# Side-chain replacements in a minibinder against a DUF6129 domain-containing protein

The target was a DUF6129 domain-containing protein from Rhodocyclales.

Target sequence: MIEAALLAKVMGQVSSRPQIADDELVRHLRATFPGVHFSVCSDDDMPPKLPAAAGNDYCRLYYVDSGDHCLKLTTDAAAATGLVVALCDQDEP

Starting binder sequence: SLRDILELLERLMSVVASFPGFKFLLIQLEYMYDTIKREGVDDKEKVVRELENMFDVSSKEWGSKVARELIKKLKKELEEFKKQN

A model of the two together, with the target as the first chain:
């Protein structure tokens, strides 16, 4: 079960750290929100057809179910046990 | 065996890593690898079925020519594993 308030908090953590390395971001998120699975990649590394659960200029968030040894994307917040943080390109003027 | 499954996953991860733009699929394989390495596996056939499903879903979700090439290579590795085991 992933609450909507968690999505907003995660996006805030990402936007306050615009140049953080992927592995450092994962460590930070896991420490800040214990008990939640986090994975980090580029939004270019996600399947293009799936809708994100949330997003802003800095990232898109996707629900995952991490309950077995197979990590699966889901659109069901109640089934979700974690998030993928797909980082957006920040090449803004 | 457990070692054979882990070696398969290592080969699959290496293939995916050679294709830019598919890090989520690499993340899925790494999660499976780490979990199996930590907990072991009781049912090798379940792992094979999970990989087949993962590759089928990935082929549909990415849908690109490059994705089809990647998935074809991954399925070849899996089929060769099935022949040896």
């Amino acid at each position: 079960m992933i609450e909507a308030a968690l999505l907003a908090k995660v996006m805030g953590q990402v936007s306050s750290r615009p140049q953080i390395a992927d592995d450092e971001l994962v460590r930070h998120l896991r420490a800040t929100f214990p008990g939640v699975h986090f994975s980090v990649c580029s939004d270019d590394d996600m399947p293009p057809k799936l809708p994100a659960a949330a997003g802003n200029d800095y990232c898109r968030l996707y629900y995952v179910d991490s309950g077995d040894h197979c990590l699966k994307l889901t659109t069901d917040a109640a089934a979700a046990t974690g998030l993928v943080v797909a980082l957006c390109d920040q090449d803004e003027p | 065996s457990l070692r054979d499954i882990l070696e398969l996953l290592e080969r699959l991860m290496s293939v995916v890593a050679s294709f830019p733009g598919f890090k989520f699929l690499l993340i899925q394989l790494e999660y499976m690898y780490d979990t199996i390495k930590r907990e072991g596996v009781d049912d090798k056939e379940k792992v094979v079925r999970e990989l087949e499903n993962m590759f089928d879903v990935s082929s549909k979700e990415w849908g690109s020519k490059v994705a089809r090439e990647l998935i074809k290579k991954l399925k070849k590795e899996l089929e060769e594993f099935k022949k040896q085991n």

All structures and binding outcomes described here were predicted by computation, and none was measured.

(1) Predicted binding to the target under the binder replacement E61Q was improved, and this mutant became the running best. Glutamate and glutamine at this helix 3 position both rested against target P47, while binder F24 lost its contact with target V64. Removing a negative charge at similar size may have suited the site, but the contacts did not explain the gain.

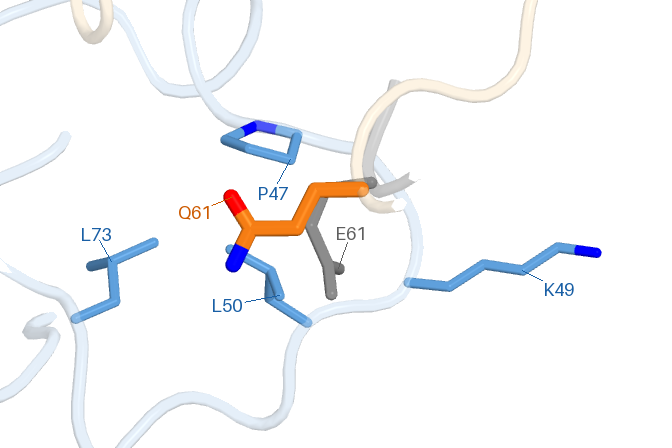
E61Q beside target P47, K49, L50 and L73, with the old side chain in gray, the new one in orange and target residues in blue. Each close-up shows one of several predicted models, with close polar atoms joined by dashes; a bond that most other predictions lack is treated as absent in the text.

(2) Here F22V lowered predicted binding and was discarded. In the loop before helix 2, binder F22 had made a backbone hydrogen bond to target D45, which valine only grazed. Binder W62 also exchanged its contact with target P48 for one with D45. A smaller, β-branched residue may have supported the loop's shape less well.

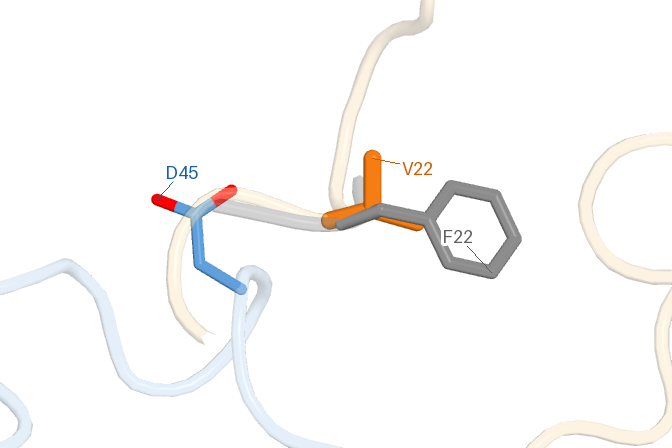
F22V next to target D45.

(3) When F22M/F24R/I27M/Q61M was put into the binder, predicted affinity fell sharply, and the mutant was dropped. No reliable bound arrangement emerged, so its contacts could not be read. In the running best, helix 2 had set F24 against target M46, L73 and V84, and I27 against target S39 and C41. Placing a charged arginine in the hydrophobic site of F24 was plausibly costly, although none of the four replacements was isolated.

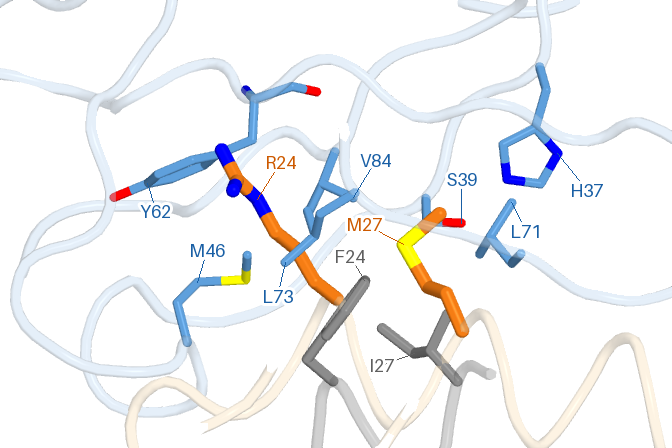
F24R and I27M laid onto the earlier design's pose, near target S39, M46, L71, L73 and V84.

(4) The mutant G21D/F22E/K23R/I27P was of interest because it severely impaired modelled binding. It too could not be placed on the target with confidence and was set aside. Binder K23 had formed a salt bridge with target D22, and both F22 and K23 had made backbone hydrogen bonds to target D45. Proline may have distorted helix 2, and the new loop acids may have repelled target D44 and D45, but these effects could not be separated.

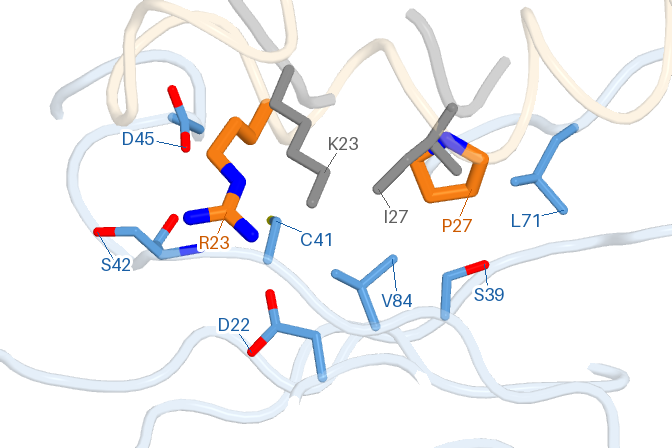
K23R and I27P superimposed on the earlier design's pose, near target D22, S39, C41 and D45.

(5) Computed binding under E30Q was preserved, leaving the running best unchanged. Although position 30 lay on helix 2, neither side chain made lasting contact with the target, which probably explained why its charge mattered little. A new contact between binder E50 and target H69 brought no evident benefit.

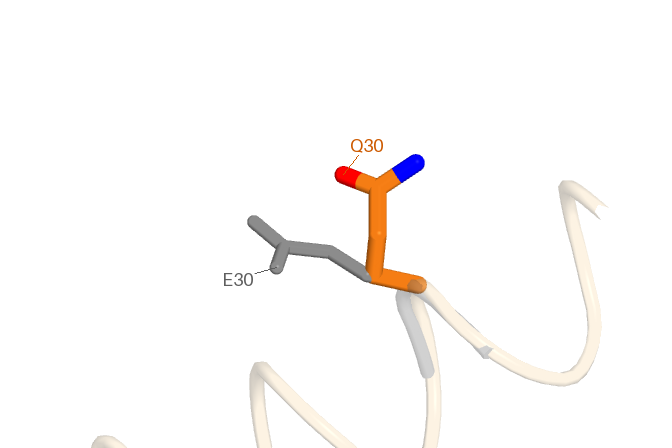
E30Q, with no target residue near enough to be drawn.

(6) In combination, T35G/F55L/K60E lowered predicted binding and was not retained. Binder T35 in helix 2 had leaned on target H69, which glycine scarcely reached. Binder M32 and I36 also lost H69, while E39 gained packing and a hydrogen bond there. In helix 3, E60 brushed target K49 and E50 gained a salt bridge to target K72. Position 55 had no steady contact before or after, so any effect of F55L was probably indirect. The loss could not be assigned to one replacement.

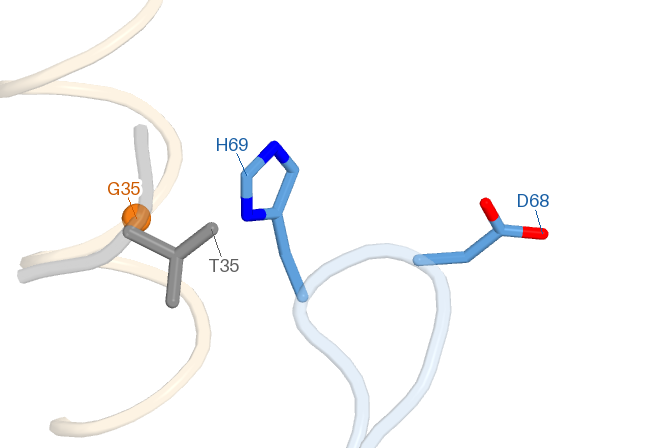
T35G beside target D68 and H69.

(7) With I27R/I36A/K46E/E50D in the binder, expected affinity fell steeply, and the mutant was rejected. Arginine lost the packing of binder I27 against target S39 and C41, and nearby binder K23 lost its bonds to target D22 and D45. Alanine at position 36 no longer reached target H69. In helix 3, K46E traded a salt bridge with target D68 for a hydrogen bond and packing with H69, while binder D50 kept a hydrogen bond to H69 and met target C70. The new contacts apparently did not offset the losses along helix 2.

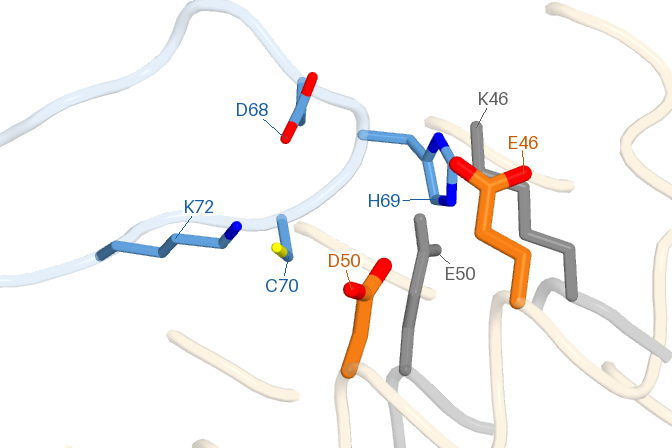
E50D and K46E with target D68, H69, C70 and K72.

(8) K23G/M32T/D56E merited attention because it left predicted binding about where it was, and the running best stood. Glycine at the start of helix 2 gave up the salt bridge to target D22 and the packing against target C41 and D45, but kept the backbone hydrogen bond to D45. Binder T32 added a hydrogen bond to the backbone of target H69, and position 56 remained without a steady partner. Either the lysine side chain was dispensable or the other replacements made up for it.

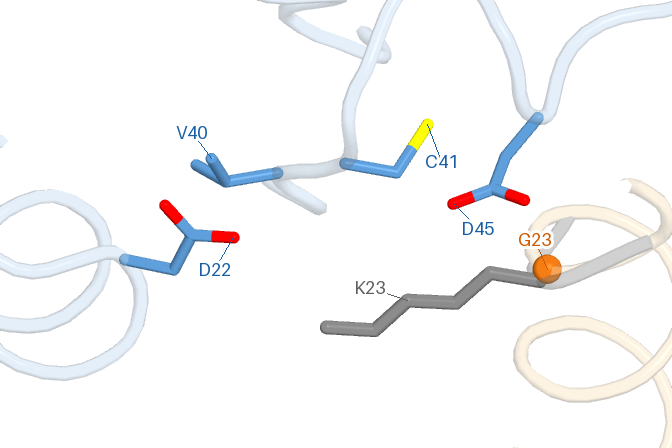
K23G near target D22, V40, C41 and D45.

(9) Modelled binding under K23G/T35G/D56E was improved, and all three replacements entered the running best. Binder G23 again kept only its backbone bond to target D45. With G35, helix 2 engaged target H69 differently: binder E39 lay against it and hydrogen-bonded to it, while M32, I36 and the helix 3 residue E50 lost their hold on it. Comparison with mutant 8 suggested that T35G was useful in this setting. However, a similar rearrangement had accompanied a loss in mutant 6, so the gain could be credited only to the combination.

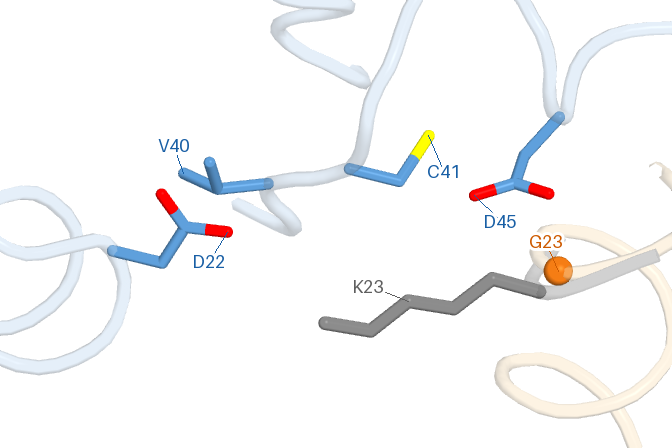
K23G with target D22, V40, C41 and D45 around it.

(10) Here F22Y/F24Y/Q61W greatly lowered predicted binding and was not carried forward. Binder position 22 still only skimmed target D45. Binder Y24 kept the backbone bond to D45 and the packing with target M46, L73 and V84, though not V64. The bulkier W61 spread beyond target P47 onto K49 and L50. These modest changes did not account for so large a loss or identify its source.

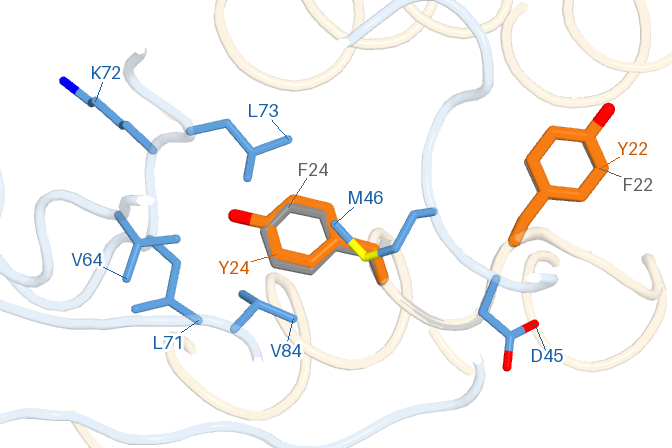
F24Y and F22Y among target D45, M46, V64, L73 and V84.

(11) When F22I/F24H/E39A was introduced, computed affinity fell, and the running best was kept. Binder I22 remained marginal to target D45, and H24 retained the contacts of phenylalanine except target V64. Binder A39 lost target H69, which M32 and I36 touched again. Also lost were the hydrogen bond from binder Q28 to the backbone of target L71 and the salt bridge from binder K46 to target D68. Those lost bonds, a smaller and more polar ring at position 24, or β-branching at position 22 could each have contributed.

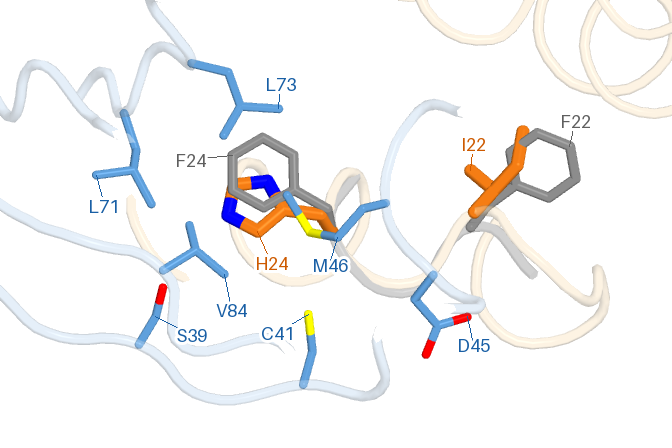
F24H and F22I near target D45, M46, L71, L73 and V84.

(12) G21R/N53D/K60E was informative in that it hardly moved predicted binding, and it was not adopted. Arginine in the binder loop, like glycine, only grazed target D44 and D45, forming no salt bridge despite its opposite charge. In helix 3, position 53 lost a faint contact with target K72, and position 60 stayed at the fringe of target K49. Binder Q61 gained a backbone-to-backbone hydrogen bond with K49, without net benefit to the mutant.

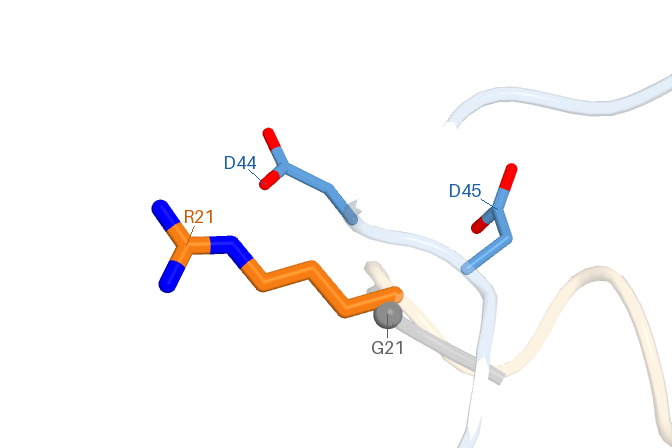
G21R beside target D44 and D45.

(13) Expected binding under M32T alone was preserved, and methionine was retained. This helix 2 residue had only lightly touched target H69 and C70, whereas threonine hydrogen-bonded to the H69 backbone. The new bond may merely have repaid the cost of taking polar groups out of water.

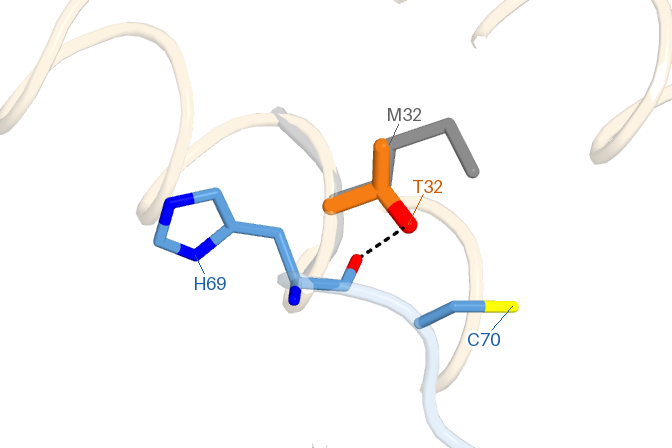
M32T next to target H69 and C70.

(14) Here K65A kept modelled binding steady, and the running best stayed as it was. Neither lysine nor alanine at this helix 4 position had a persistent contact with the target, consistent with a side chain that contributed little to recognition.

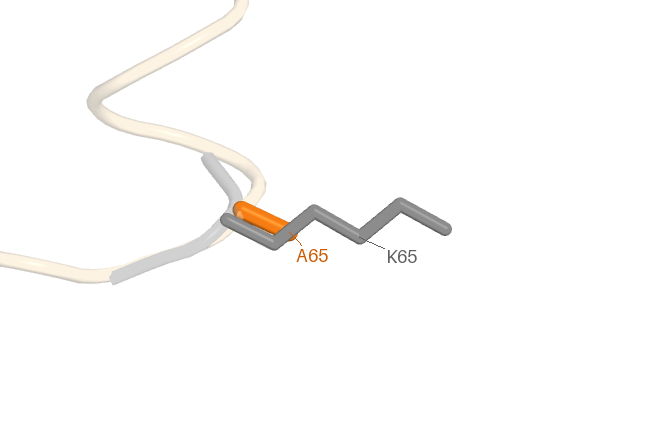
K65A, with no target residue within drawing distance.

(15) When F24Y/K60E/V66A/K83R was put into the binder, predicted affinity rose, making this mutant the running best. Binder Y24 kept the backbone bond to target D45 and lay against target M46, L73 and V84, but not V64. Binder E60 stayed peripheral to target K49, Q61 gained the backbone bond to K49, and Y31 lost its packing against target S66. Positions 66 and 83 in binder helix 4 had no steady target contact before or after. The source of the gain was unclear, since K60E and the K49 bond had appeared in the neutral mutant 12, and F24Y in the much poorer mutant 10. Tyrosine was at least tolerated here, which suggested that the earlier loss involved F22Y or Q61W.

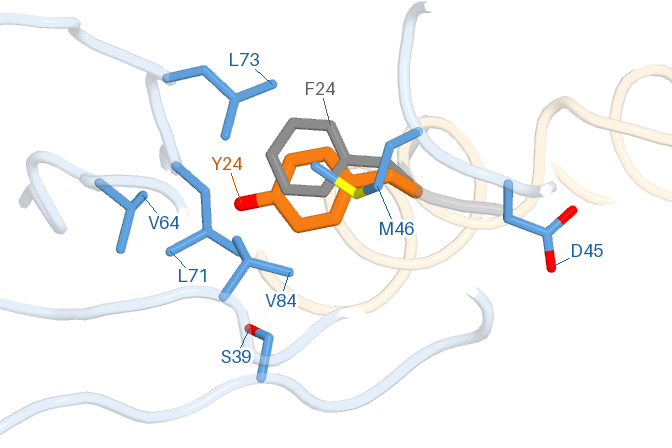
F24Y among target D45, M46, V64, L73 and V84.

(16) Y24E deserved a look because, on its own, it impaired predicted binding, and tyrosine was kept. Glutamate preserved the backbone bond to target D45 and touched target M46, P47 and L73, but no longer reached V84. Binder Q28 exchanged its hydrogen bond to target L71 for simple packing, while binder F22 regained a backbone bond to D45. A carboxylate probably suited this hydrophobic patch less well than an aromatic ring.

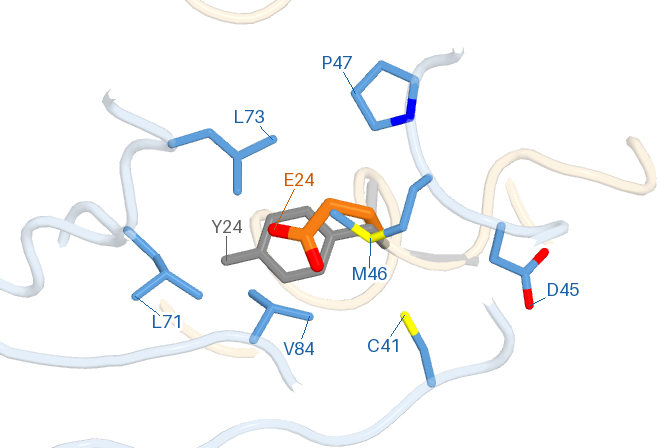
Y24E with target D45, M46, P47, L73 and V84.

The best design overall was mutant 15, which carried K23G/F24Y/T35G/D56E/K60E/E61Q/V66A/K83R relative to the start. It was predicted to bind far better than the starting design, and its interface was modelled with confidence.

Final binder sequence: SLRDILELLERLMSVVASFPGFGYLLIQLEYMYDGIKREGVDDKEKVVRELENMFEVSSEQWGSKAARELIKKLKKELEEFKRQN

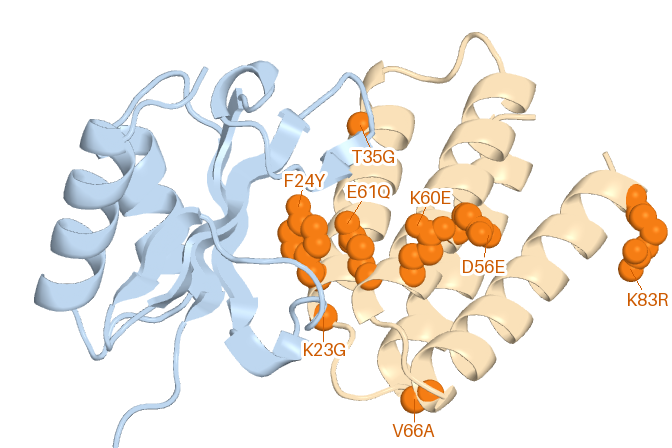
The whole final complex, with the target in pale blue, the binder in pale orange and the side chains that differ from the start as orange spheres.

Taken together, the predictions favored an interface carried by binder helix 2, with a large, uncharged aromatic residue at position 24. Phenylalanine or tyrosine there covered target M46, L73 and V84, while backbone hydrogen bonds tied binder positions 23 and 24 to target D45. Glycine sufficed at position 23, so the salt bridge to target D22 was not required. Further along, binder I27 supplied a hydrophobic contact to target C41, Q28 hydrogen-bonded to the backbone of target L71, and the ring of Y31 lay against target H37, H69, C70 and L71. Binder M32 and I36 touched target H69, although the partners of that histidine varied among designs. In helix 3, neutral Q61 was preferred to glutamate beside target P47, and W62 covered target M46, P47 and P48. Binder Q28, Y31 and W62 were never replaced, so the case for them rested on contacts alone.

The predictions disfavored glutamate at binder position 24 and valine in place of F22, each tested singly. With less certainty, because they came in combinations, they also argued against other replacements of F22, arginine or histidine at position 24, methionine, proline or arginine at position 27, and methionine or tryptophan at position 61. An added hydrogen bond did not reliably improve predicted binding, and the favored designs all kept F22, I27 and an aromatic ring on the target's hydrophobic patch.